A nanobody against a Bacillaceae group-specific protein

A phenylalanine on one of the target's loops meets two of the starting nanobody's binding loops, CDR1 and CDR3. The target is a group-specific protein from Bacillaceae. None of these binders has been made or assayed, so every structure and outcome is a computed prediction.

Target: MELPNGVTGFYEGNDEPPKMDSKQLKTLCFNYVKTNSGKILEVWEPREGTNFFNIEVNIQDRLFHILLNEHYPLLAFASDVTFAQINFIDEPLLSELFSSSYNVLKAEDLNNPLFVDQINNLNKAEVAQIKYWKPQRIGDVIFNFWD

Starting nanobody: QVQLQESGGGLVMTGGSLRLSCAVSGRGIRYLTLAWFRQAPGKEREFVSGMRWHNGTTYSADSVKDRFTISRDKTKNTVYLQMNSLKPEDTAVYYCAASTRITYLEPREPSDFDYWGQGTQVTVSS

Computed backbone of the complex, before any changes:
């Protein structure tokens, strides 16, 4: 998987990539939880120190997170999110629902180590952040806590 | 990554008041859940009061909820525990703790917390 320019949220000068609108994701989540014995517990938006939206849900007594990259339609599921550590999981039914609007990433792919050929499209600011933070997994670049 | 330093402990008479402070430094403070725990001699650490930094919501143990108040000063990155109507059974070492878990849940077990201060002694005398 080759990472797109600006996926980390870092950029040079005035070259900020367009931002994703979380409204569509919130609407899909709301409609799903309404019909599936669920609840949206909290929404964290990208702010200082992260590059992703994080929607915490409880569905049929399972608590997990739906993560969306701030700049690209890259979406993932997590069983647990702590500062700088994400436990990625798969949610096959939700993956099917979201796949028409988003690129739903598999936990297996997100847990893969980061290789040099995956960062060829990243800008200099992003490469500098990777050299500093030394992320171990592809998922740590796409969903980061870099400030 | 996160450092916690308590202060404000001491000796106080039954019925008195005391305010503990916990200075918080490091990265990701806005995502933390901050809590006070206490440990009396021969007992396990027990939860006292907790607060989510980002929105200031609080939760407390039933035994103290009418007497103790957790709060924060965002400009000083400091968490407080205001303890009123103190009783001898409140005598303990009080610990500030931080959880990095980003969740709506209310963690109450010591194992839920990743960072701990050194503790400050509170002694309530009759």

Numbering runs sequentially along each chain, with no antibody scheme. The phenylalanine is target F83. Mutations are always in the binder, and each candidate is built on and compared with the incumbent, the best design so far.

1. What does T103Y do in CDR3, where threonine hydrogen-bonds to target E56? It is predicted to weaken binding severely, and the starting design stays. No reliable pose emerges, perhaps because a large ring cannot fit where the short hydroxyl side chain sits.

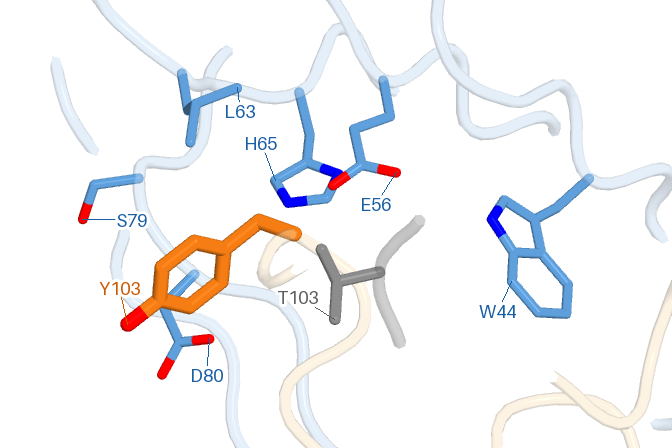
T103Y near target W44, E56 and H65, with old side chain gray, new one orange and target residues blue. Only one of the repeated predictions is pictured each time, with dashes for its possible hydrogen bonds; the description keeps to bonds found in a majority of the models.

2. How do Y31R and T103F fare together? Y31, in CDR1, rests on target T50 and F83, while T103 bonds to target E56. The candidate is a far poorer predicted binder and is dropped. Its placement is uncertain. A second ring at 103 could be enough to explain this, leaving Y31R unjudged.

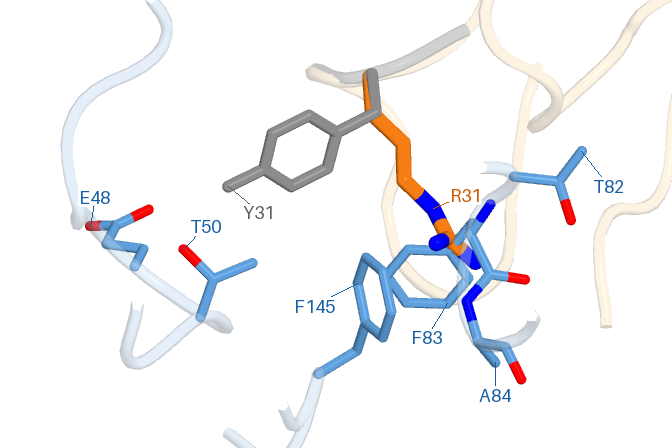
Y31R overlaid on the earlier pose, near target T50 and F83.

3. What about R30H with T100V? R30 lies against target R47, positive beside positive, and T100 touches target F83 and pairs with its backbone. The pair is computed to be favorable and becomes the incumbent. H30 hydrogen-bonds to R47, while V100 keeps the backbone pairing and leans on target T82. Relief of charge repulsion is plausible, though neither mutation is isolated.

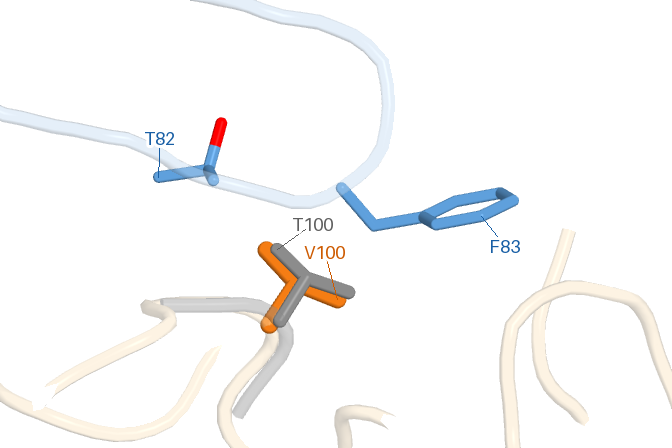
T100V beside target T82 and F83.

4. What follows from G28R and R101Y? G28 only grazes target F83, and R101 forms a salt bridge with target D80. Binding is predicted to be much worse, so neither is kept. No dependable pose is found. Tyrosine cannot replace the salt bridge, but the arginine at 28 may also contribute.

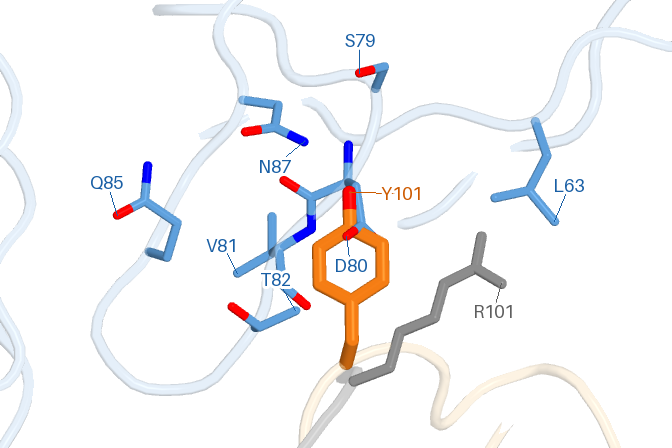
R101Y overlaid on the earlier pose, near target D80 and T82.

5. How does G28L combine with V100S? The glycine hardly reaches target F83, and the valine touches target T82 and pairs with F83's backbone. The combination is predicted to stabilize the complex and is carried forward. L28 lies against target G49, F83 and F145, S100 touches F83 and hydrogen-bonds to its backbone, and binder L32 now meets F83 too. Leucine probably fills a hydrophobic gap, though serine may share the credit.

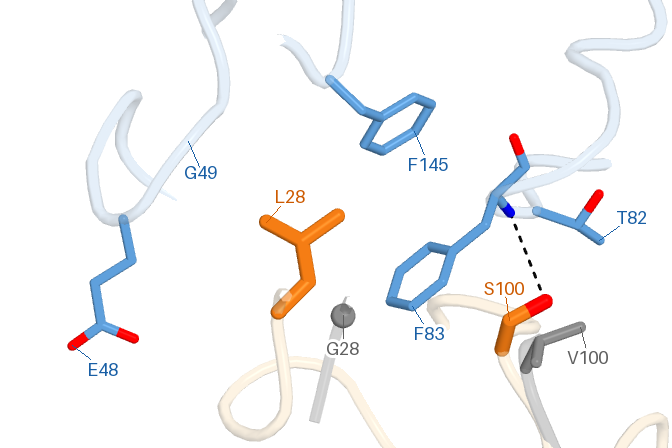
G28L and V100S among target G49, T82, F83 and F145.

6. What happens with H30S and L32A? Here H30 only brushes target R47, and L32 sits against target F83. The candidate is a poorer predicted binder and is set aside. S30 makes no lasting contact and A32 scarcely reaches F83, suggesting that the shorter side chains leave useful surface uncovered.

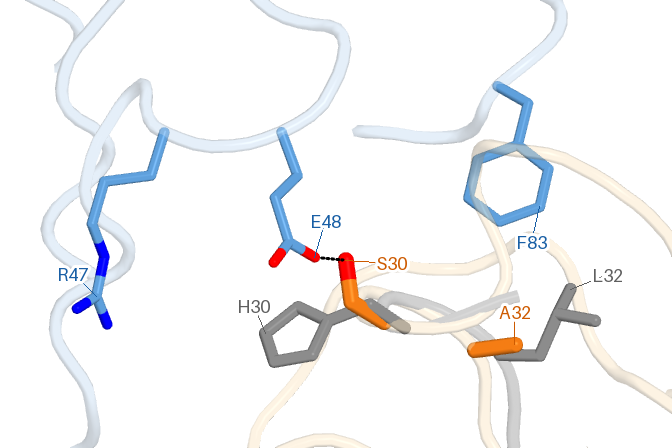
H30S and L32A near target R47 and F83.

7. What is the effect of S100N with L105E? S100 bonds to the backbone of target F83, and L105 touches target L63. The pair is computed to be highly unfavorable, and the incumbent stands. With no trustworthy pose, the cause is open: glutamate puts charge beside a hydrophobic residue, and asparagine may fit poorly against F83.

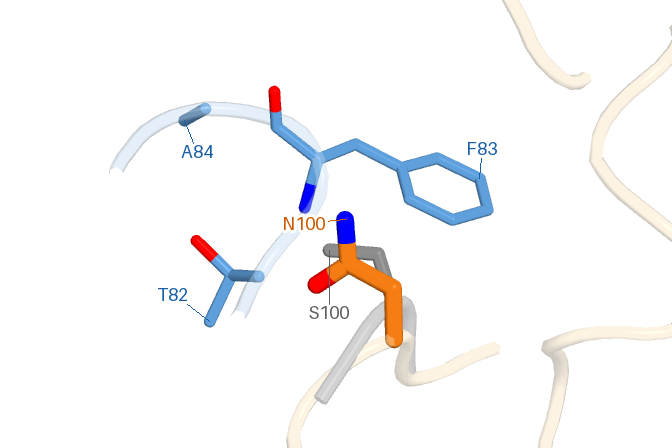
S100N overlaid on the earlier pose, near target T82 and F83.

8. How does I102L compare? Isoleucine nestles among target W44, V81 and F145 and pairs with V81's backbone. The mutation is predicted to strengthen binding and is adopted. Leucine keeps the same partners, but CDR1 shifts its contacts: R27 trades a salt bridge with target D147 for one with target E48, L28 reaches D147, and Y31 bonds to the backbone of target E45. The different branching may let both loops settle better.

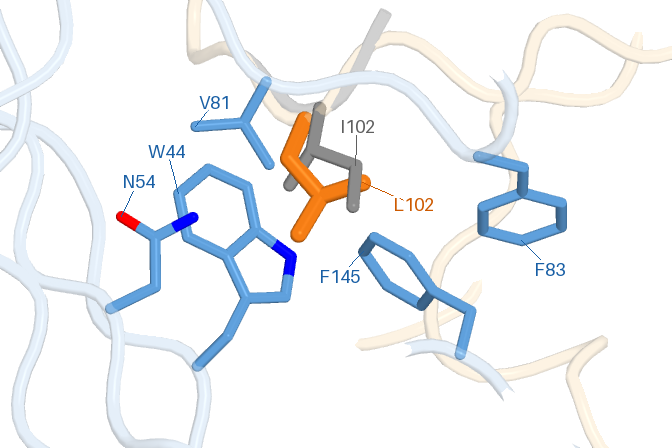
I102L among target W44, V81 and F145.

9. What do L28F and H30D bring? L28 covers target G49, F83, F145 and D147, and H30 hydrogen-bonds to target R47. The candidate is predicted to bind far worse and is discarded. Yet F28 adds target T50, and D30 forms a salt bridge with R47. Elsewhere, R27 swaps target E48 for D147, Y31 loses a bond to R47's backbone, and binder H54 leaves target W44. These rearrangements may outweigh the gains.

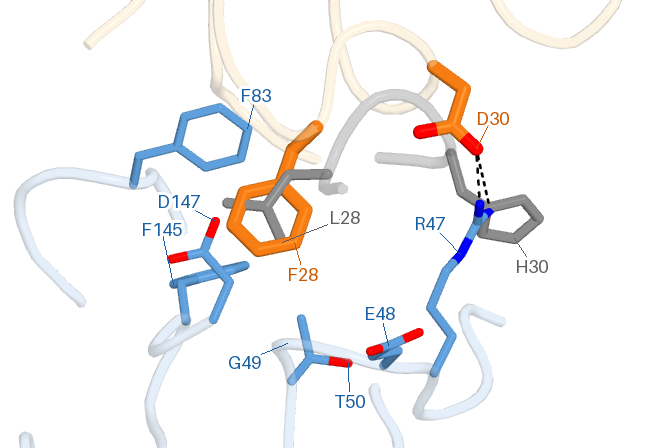
L28F and H30D near target R47, T50, F83 and F145.

10. How does L32Y fare, given that leucine lies against target F83? It is predicted to destabilize the complex greatly, so leucine stays. Tyrosine still touches F83, but L28 loses target F145 and D147, and R27 loses its salt bridge with target E48. The larger ring seems to push CDR1 out of place.

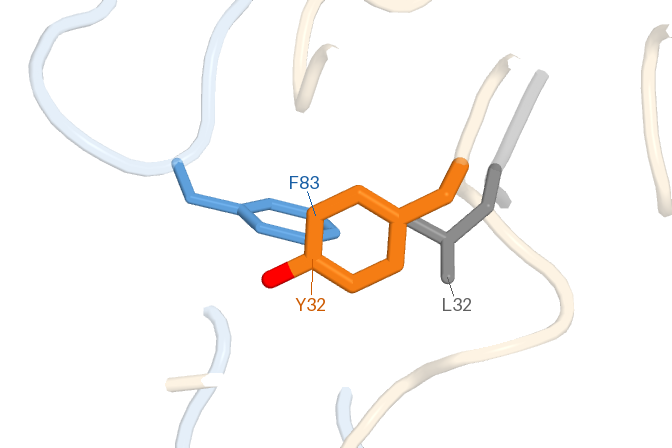
L32Y beside target F83.

11. What comes of H54K with Y104F? H54, in CDR2, hydrogen-bonds to target E42 and touches target W44. Y104 contacts target L41 and E42, and its backbone bonds to target E56. The result is a much poorer predicted binder, and neither mutation is retained. No convincing pose appears, and the old contacts do not explain why, since phenylalanine preserves both ring and backbone.

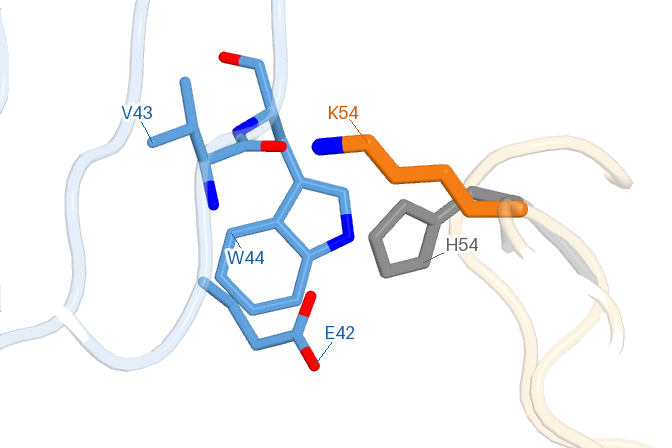
H54K overlaid on the earlier pose, near target E42 and W44.

12. What about R27L with R101Y? The arginines form salt bridges with target E48 and D80, respectively. This pairing is computed to be very unfavorable and is dropped. Its pose is unresolved. Removing two positive charges that face acidic residues is a likely cause, although R101Y again lacks a separate test.

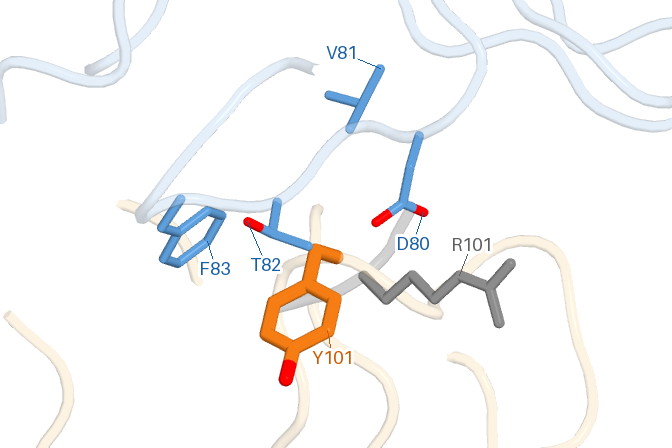
R101Y overlaid on the earlier pose, near target D80, V81 and T82.

13. How do L102W and Y115I perform? L102 sits among target W44, V81 and F145, and Y115, in CDR3, touches target F83. They are predicted to weaken binding sharply, leaving the incumbent in place. W102 reaches further, to target T50, F52 and N54, but I115 has no stable contact and L28 loses F145. Either crowding by tryptophan or the uncovering of F83 could be responsible.

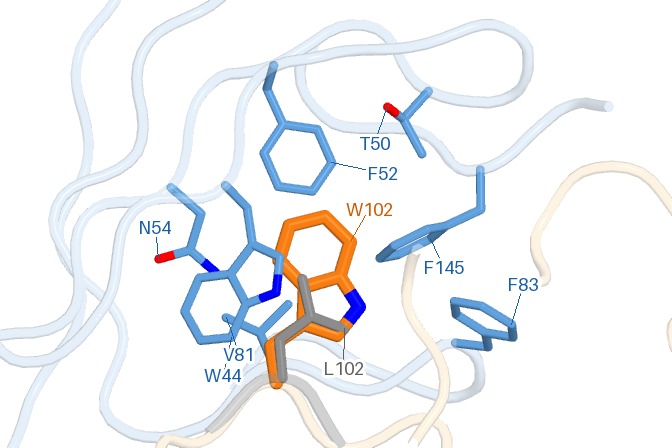
L102W among target W44, F52, V81 and F145.

14. What results from R27K with H54K? R27 forms a salt bridge with target E48, and H54 meets target E42 and W44. The candidate is a better predicted binder and takes over. K27 keeps the bridge, while K54 forms one with E42, bonds to the backbone of target V43 and still touches W44. The new charge pair plausibly helps, though K27 may too. In hindsight, Y104F becomes the likelier culprit in candidate 11.

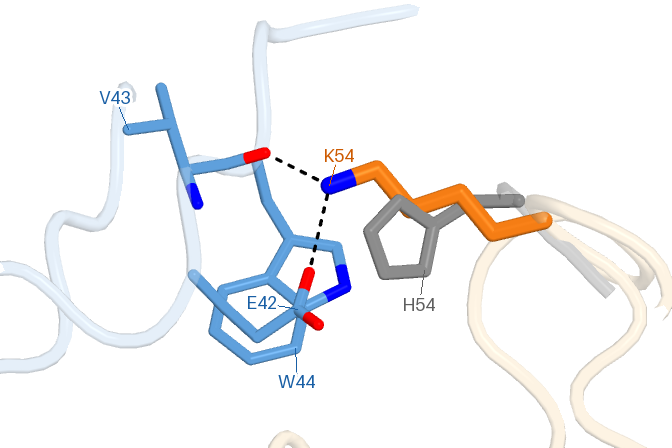
H54K beside target E42, V43 and W44.

15. What do R101K and L102G do? R101 pairs with target D80, and L102 lies among target W44, V81 and F145. The candidate is predicted to bind much worse and is not kept. It has no well-defined pose. Since lysine retains the charge, the stronger suspect is glycine, which would empty the hydrophobic pocket and loosen the loop.

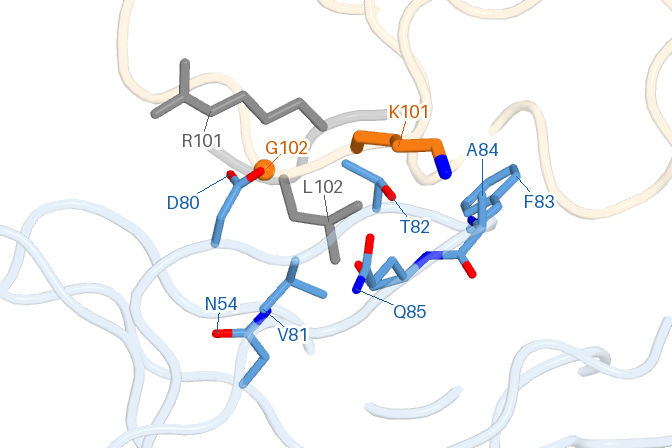
R101K and L102G overlaid on the earlier pose, near target D80 and V81.

16. How does Y104D fare? The tyrosine rests on target L41 and L63, with its backbone bonded to target E56. The mutation is predicted to destabilize the complex severely and is rejected. No credible pose remains. Aspartate would remove the ring from two leucines and put negative charge near target E42 and E56, though the phenylalanine result hints that the hydroxyl matters too.

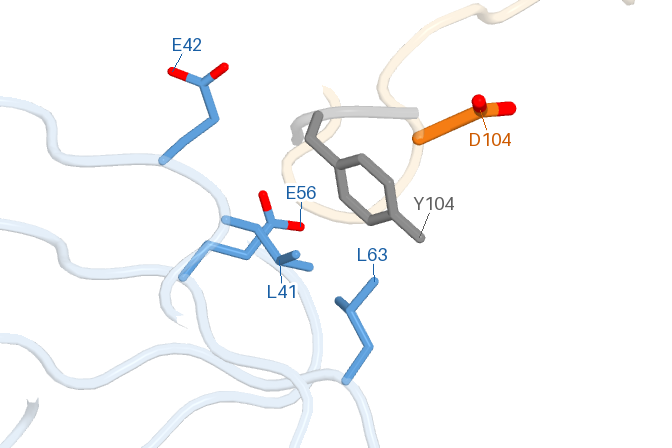
Y104D overlaid on the earlier pose, near target L41, E42, E56 and L63.

The best design overall is candidate 14, carrying R27K, G28L, R30H, H54K, T100S and I102L. It is a far better predicted binder than the start, with a confidently modelled interface.

Final nanobody: QVQLQESGGGLVMTGGSLRLSCAVSGKLIHYLTLAWFRQAPGKEREFVSGMRWKNGTTYSADSVKDRFTISRDKTKNTVYLQMNSLKPEDTAVYYCAASSRLTYLEPREPSDFDYWGQGTQVTVSS

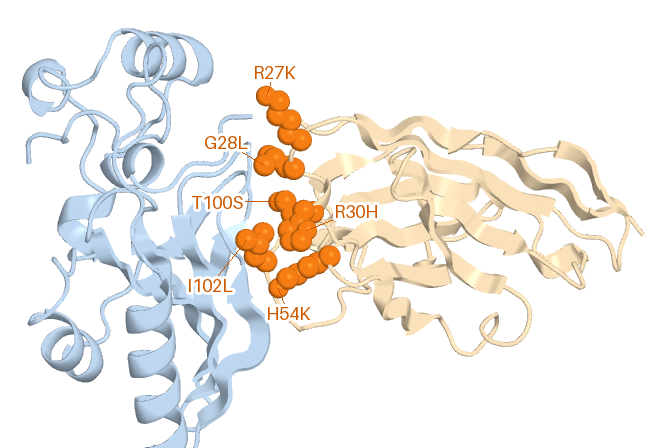
The final complex, with target pale blue, binder pale orange and side chains that differ from the start as orange spheres.

The predictions favor surrounding target F83 with well-fitted side chains: binder L28, Y31, L32, S100 and Y115. Leucine suits position 102, among target W44, V81 and F145, where its backbone pairs with V81. Further along CDR3, they favor keeping T103 for its bond to target E56, and Y104 and L105 against the target's leucines.

Around this core, the favored design has positive side chains at 27, 54 and 101, facing target E48, E42 and D80, and a histidine at 30 beside target R47. Several of these preferences rest on paired mutations and remain tentative.

The clearest things to avoid are tyrosine at 32 or 103 and aspartate at 104, each computed to be very unfavorable alone. Paired mutations also caution against large rings at 28, 101 and 102, and against stripping the side chains at 32 and 102. In these predictions, extra contacts are no guarantee of improvement when neighboring residues lose theirs.